Side-chain substitutions in a minibinder against a putative aldolase

The target is a putative 4-hydroxy-4-methyl-2-oxoglutarate aldolase from Eubacteriales.

Target sequence: MKSEVRILEKERELFERLREFTVPELCDGAGVFSAMDYHIKPWIGRTKIVGRALTVKVPAGEGAIVSRAIELAGEGDVIVIAGQGVCQCSYWGDHRSLCARLQGAEGVVIDGAFRDLEGCEEAGFPVFARALTCGTAQKTGEGQINVPVSCAGVAVNPGDFIVGDVNGVCVIPRDQAETVLERAAKKVAAQKRTAEEMERTGKAITRIRMDQ

Its site comprises helical residues K2, V5, R6, E9, R12, H95, L98, C99, R101, L102, Q103, E122 and A123, with loop residues E75, G104, A105 and E106. The binder, a 93-residue minibinder, faces it with helices 2 and 3.

Starting binder sequence: GPAEAERTLQQIERLLAEALRSARQIQAAGLDSPEARSVIRRVERQADIYKRLVRRARAKIARGEPSTDDDSSLLELMIKVLRRYLRGFAALN

Folding the sequences together gives this model.
């Protein structure tokens, strides 16, 4: 119990630190293949989301198990739906948005489509998705929760950090968060120094110097 | 029906009031553990959305709109989550 509380407090600290960077800055720190496919964009809510992945693996076009994932979700969770890029049906809608928000989840990231644009906007729950659609998904109930997935071209393990903003979505393996934050901070500091020098001198500096 | 939905909304309001009261009691007692801060933050973060959803549900009743399965499942979820908050407060004793 006490060790679990210390782990949660450390995770909250990491969430706060991750929130200080843009998704591109975190991608600079995380390296190649940390960004989800360019189609994954914030359709609902332009606020930054930061959390740990609650992964959902479904057969293409299957959406029933998502309701069970919402029941498991809570504060700090970002629901990650590996929908295999299927956009002829929806994995998410306004009722699911309300339920997930009531659970206290941080947002949802869908490699696929969602529906109910107006209802989702009213719910105010962040939705990152490939597309808006109007149809529904199959309801057989097949799928798995909290297993490794491939989502929008990126490997996502349960508990990996998910950071989303207007630029897209970055996935950071849980054990790499400190390193990614350190690299992002060094890059941001170098960019700031370069910008300040250009302002002071009035001369272009076309390459960021990382060694200062 | 409408009478049943109103009773459910009243139950939600009672549970929310109890959760908010528990949070105030813990704060007044000076309990400052990470667990206490976490549960209090969760209740405070969610209080406004619960109040909004109760108001929306009542407006639907006043307009004579029929209740859907989604409406019922949402109210049931609100009760479930509020009870989880209250269990979290009880665990702090």
């Amino acid at each position: 119990m006490k060790s679990e509380v210390r782990i949660l407090e450390k995770e909250r600290e990491l969430f706060e630190r991750l929130r200080e960077f843009t998704v591109p800055e975190l991608c600079d720190g995380a390296g190649v293949f940390s960004a989800m496919d360019y189609h994954i964009k914030p359709w609902i809510g332009r606020t930054k989301i930061v959390g740990r992945a609650l992964t959902v693996k479904v057969p293409a076009g299957e959406g029933a198990i998502v309701s069970r994932a919402i029941e498991l979700a809570g504060e700090g969770d970002v629901i990650v739906i590996a929908g295999q890029g299927v956009c002829q049906c929806s994995y998410w809608g306004d009722h699911r948005s309300l339920c997930a928000r009531l659970q206290g989840a941080e947002g949802v990231v869908i490699d696929g489509a969602f529906r109910d644009l107006e209802g989702c906007e009213e719910a105010g729950f962040p939705v990152f998705a490939r597309a808006l659609t109007c149809g529904t998904a199959q309801k057989t109930g097949e799928g798995q929760i909290n297993v490794p997935v491939s989502c929008a071209g990126v490997a996502v393990n349960p508990g990996d950090f998910i950071v989303g903003d207007v630029n897209g979505v970055c996935v950071i393996p849980r054990d790499q968060a400190e390193t990614v934050l350190e690299r992002a901070a060094k890059k941001v500091a170098a960019q700031k120094r370069t910008a300040e020098e250009m302002e002071r001198t009035g001369k272009a500096i076309t390459r960021i110097r990382m060694d200062q | 029906g409408p009478a049943e939905a109103e009773r459910t909304l009243q139950q939600i309001e009672r549970l929310l009031a109890e959760a908010l009261r528990s949070a105030r009691q813990i704060q007044a007692a000076g309990l400052d553990s990470p667990e206490a801060r976490s549960v209090i933050r969760r209740v405070e973060r969610q209080a406004d959305i619960y109040k909004r959803l109760v108001r929306r549900a009542r407006a639907k009743i006043a307009r004579g709109e029929p209740s859907t399965d989604d409406d019922s499942s949402l109210l049931e979820l609100m009760i479930k989550v509020l009870r989880r908050y209250l269990r979290g407060f009880a665990a702090l004793n």

All structures and binding effects described here are computed, not measured. Each design makes one substitution in the template, the best binder so far, which is initially the starting sequence.

1. What does D70L, in binder helix 3, do? Prediction: The design is far inferior to the template by the score. D70 rests against target H95, whereas the leucine variant has no reliable bound pose. The carboxylate may offer that histidine a polar partner, which leucine cannot.

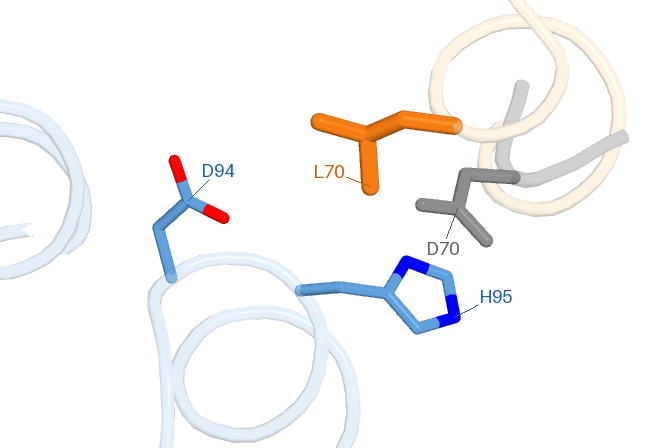
D70L beside target D94 and H95, with the old side chain gray, the new one orange and target residues blue. Each close-up shows one of several predicted models, with close polar atoms joined by dashes; the description keeps to bonds found in a majority of the models.

2. How does R56L, in helix 2, fare? Prediction: By the score, it is far inferior. R56 only grazes target L98 and E122, yet the variant cannot be placed with confidence. Such light contacts do not explain the loss.

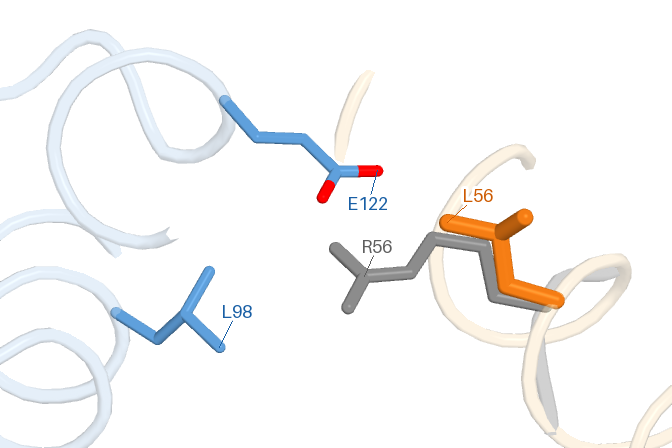
R56L overlaid on the template's pose, near target L98 and E122.

3. What follows from L74K, in helix 3? Prediction: This design is far inferior by the score. L74 nestles against target H95, L98 and L102, and no dependable pose emerges with lysine. Burying a charge in this largely nonpolar patch is probably costly.

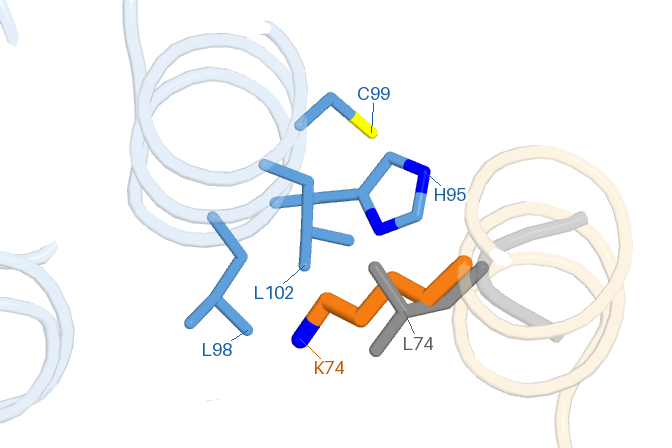
L74K overlaid on the template's pose, with target H95, L98, C99 and L102.

4. How does L77N, also in helix 3, compare? Prediction: It is far inferior by the score. L77 lies against target C99 and L102, while the variant's placement is uncertain. The smaller, polar asparagine likely makes a poor cover for these hydrophobic side chains.

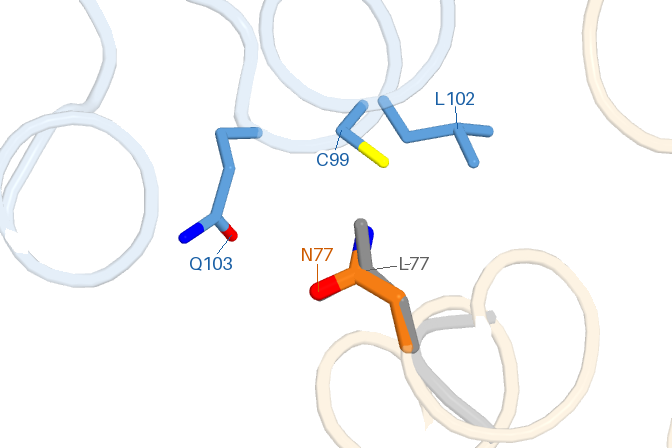
L77N superimposed on the template's pose, beside target C99, L102 and Q103.

5. What happens with D70S? Prediction: The score rates it far inferior. With serine replacing the aspartate that meets target H95, no convincing complex forms. Polarity alone seems insufficient, so charge or reach may matter.

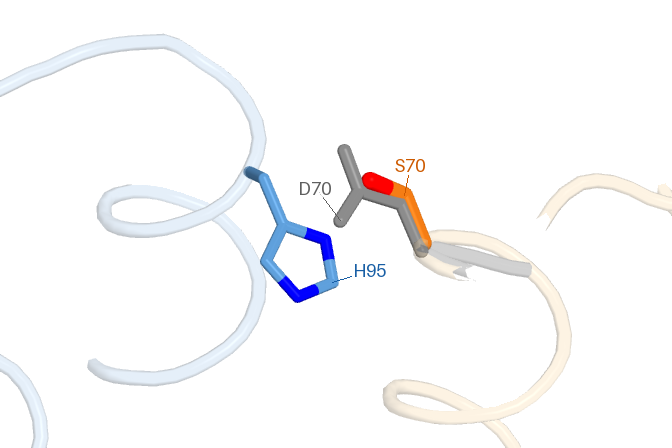
D70S overlaid on the template's pose, next to target H95.

6. What is the effect of R42K, in helix 2? Prediction: The design is about level by the score, and the template stays. Lysine still touches target E75 but loses arginine's salt bridge to it, suggesting that this bridge contributes little.

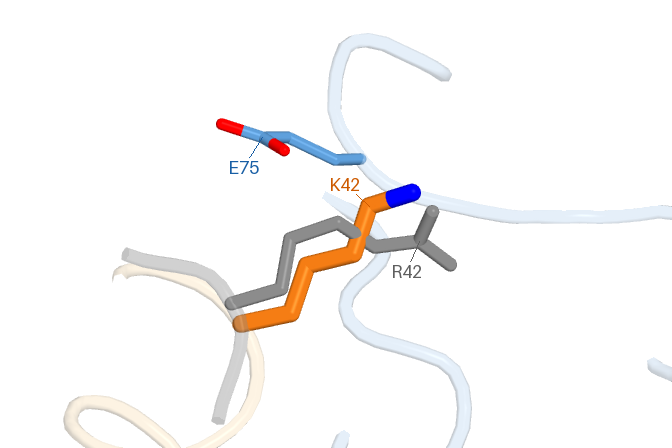
R42K beside target E75.

7. Where does R45M, in helix 2, rank? Prediction: By the score, it is far inferior to the template. R45 forms a salt bridge with target E106, and the methionine variant finds no reliable pose. Methionine is long but neutral, so the lost charge pairing is a plausible cause.

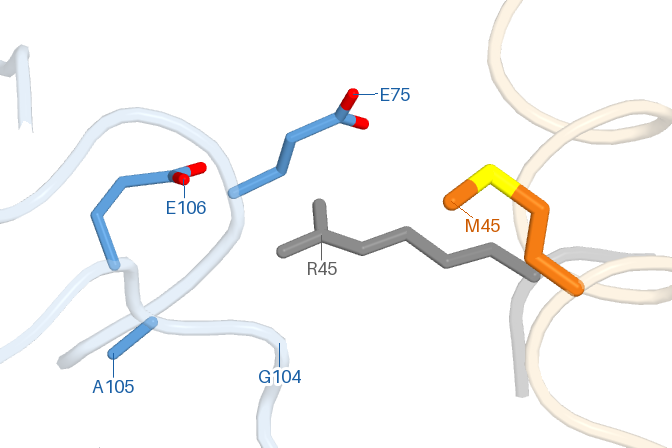
R45M superimposed on the template's pose, with target E75, G104, A105 and E106.

8. What does R41D, in helix 2, change? Prediction: The score is essentially unchanged, so R41 is retained. The arginine sits near the similarly positive target R12, while aspartate makes no lasting contact. Removing that apparent repulsion brings no net benefit.

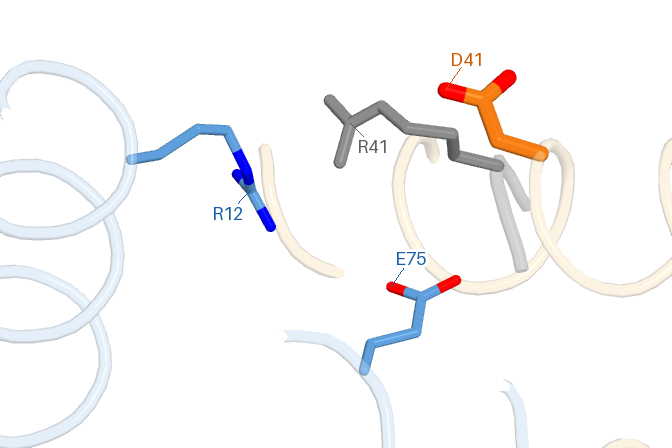
R41D near target R12 and E75.

9. How does I49Y, in helix 2, fare? Prediction: It is comparable by the score and is not carried forward. I49 touches target R101, and tyrosine also reaches L102. Elsewhere, binder P34 meets target E9, binder R37 forms a salt bridge with E9, and binder Y50 hydrogen-bonds to the L102 backbone, while binder R42 stops packing against target E75. Added contacts need not improve predicted binding.

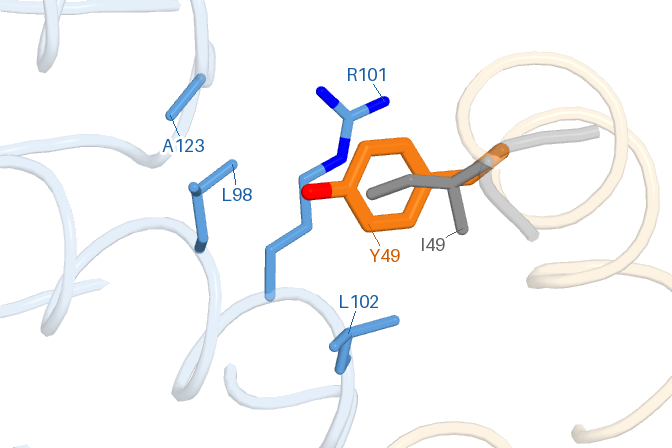
I49Y among target L98, R101, L102 and A123.

10. What comes of Q46R, in helix 2? Prediction: The result is far inferior by the score. Q46 hydrogen-bonds to the backbone of target R101 and L102, and arginine leaves the pose in doubt. The longer, charged side chain probably cannot reproduce the amide's geometry.

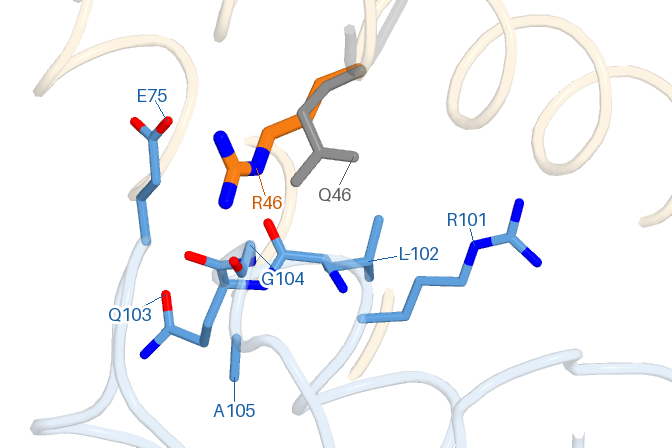
Q46R overlaid on the template's pose, near target E75 and R101 through A105.

11. How does I49F compare? Prediction: It is far superior by the score and becomes the template. Where isoleucine meets only target R101, phenylalanine spreads across L98, R101 and L102, and binder R37 gains a salt bridge to target E9. Tyrosine also produces that bridge, so the likelier explanation is a hydroxyl-free ring settling against L98.

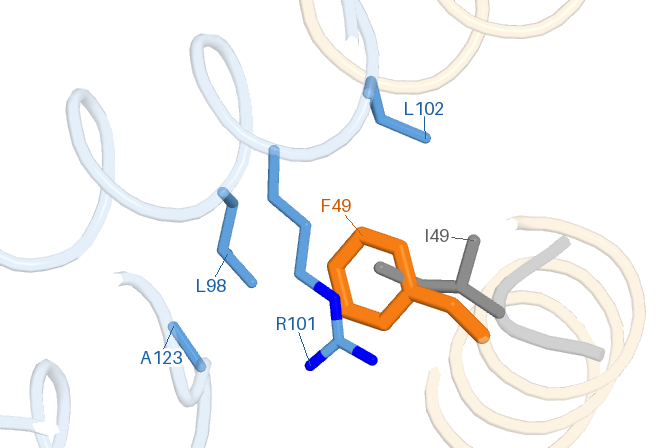
I49F among target L98, R101, L102 and A123.

12. What does L74E do in this template? Prediction: By the score, the design is far inferior. Replacing the leucine that covers target H95, L98 and L102 again leaves no trustworthy pose. Both charges fare badly, which points to a need for nonpolar packing.

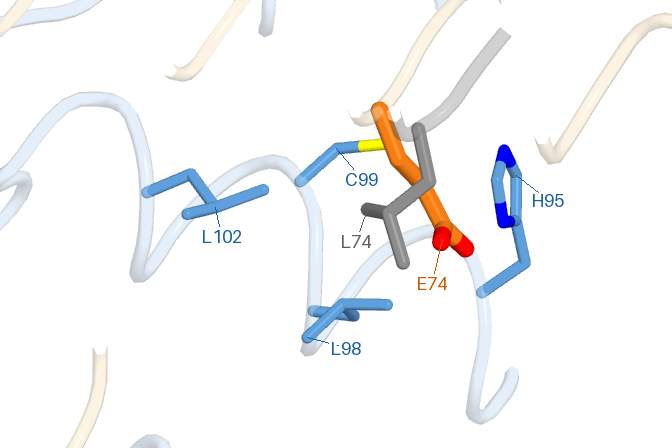
L74E with target H95, L98, C99 and L102.

13. Where does D70E rank? Prediction: It roughly ties with the template by the score, and D70 stays. Glutamate leans on target H95 as aspartate does. Set beside leucine and serine, this suggests that the negative charge matters more than exact length.

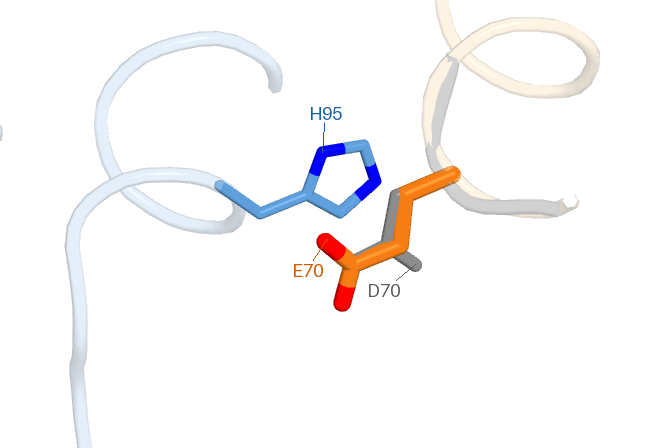
D70E next to target H95.

14. What follows from R52W, in helix 2? Prediction: The design is superior by the score and takes over as template. R52 hydrogen-bonds to the backbone of target E122 but lies near the positive target R101. Tryptophan instead presses against target L98 and E122. Broader packing and relief of repulsion may together outweigh the lost hydrogen bond.

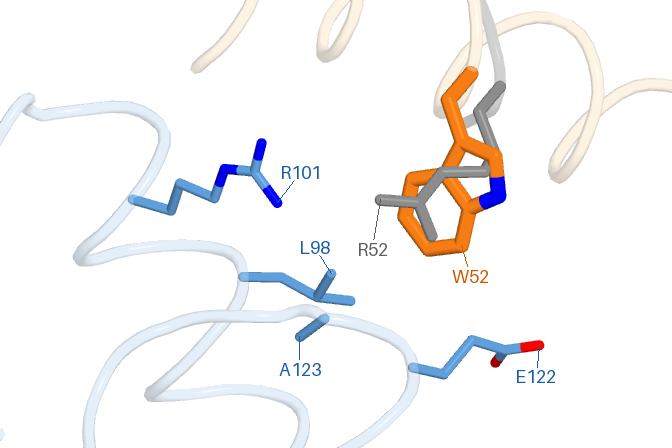
R52W among target L98, R101, E122 and A123.

15. What is the effect of Y50M, in helix 2? Prediction: By the score it is superior, so M50 joins F49 and W52 in the template. Both side chains lie against target L102, so the contacts do not explain the gain. Flexible methionine may simply fit the leucine more closely.

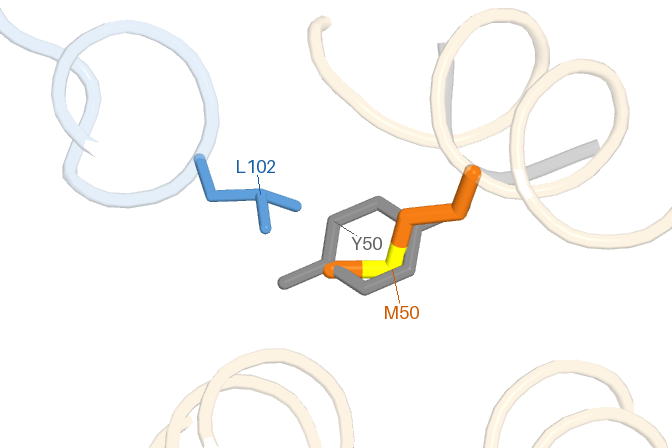
Y50M beside target L102.

16. What happens with F49L? Prediction: The design is inferior by the score, and F49 stays. Leucine keeps phenylalanine's contacts with target R101 and L102 but loses L98. Binder L53 now touches L98, apparently without making up for the ring.

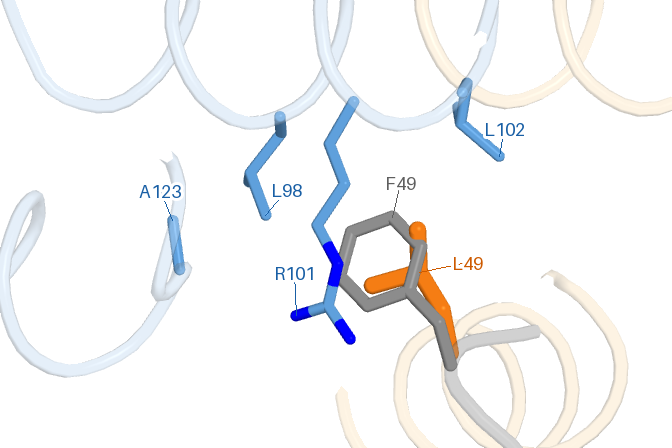
F49L among target L98, R101, L102 and A123.

The best design of the series carries I49F, Y50M and R52W. It is far superior to the start by the score, and its interface is predicted with confidence.

Final binder sequence: GPAEAERTLQQIERLLAEALRSARQIQAAGLDSPEARSVIRRVERQADFMKWLVRRARAKIARGEPSTDDDSSLLELMIKVLRRYLRGFAALN

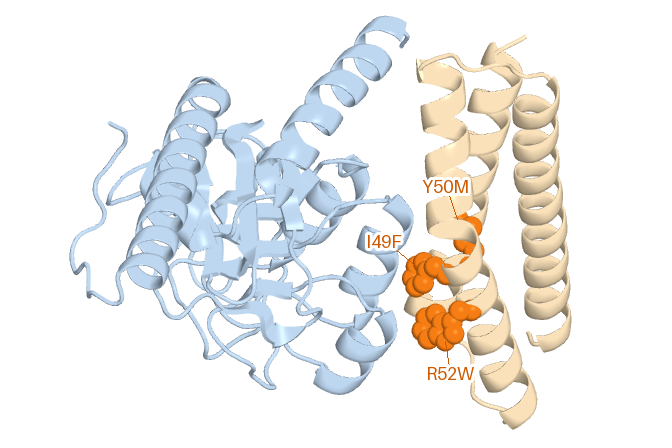
The whole final complex, with the target pale blue, the binder pale orange and the side chains changed by I49F, Y50M and R52W as orange spheres.

The predictions favor a binder that covers target L98 and L102 with hydrophobic side chains. On binder helix 2, that means phenylalanine at 49, methionine at 50 and tryptophan at 52. On helix 3, it means leucines at 74 and 77, with L53 and M78 also meeting target L102 from their respective helices, though neither is varied here. Around this core, the favored polar residues are binder R45 for target E106, binder Q46 for the backbone at target R101, and an acidic residue at 70 for target H95. Binder R56 is also worth keeping, for reasons its contacts leave unclear, while positions 41 and 42 tolerate the substitutions tried.

The predictions argue against a charge at 74, asparagine at 77, neutral replacements at 45, 56 or 70, and arginine at 46. At 49, being hydrophobic or aromatic does not seem to be enough: isoleucine, leucine and tyrosine all miss target L98, and phenylalanine is favored over each.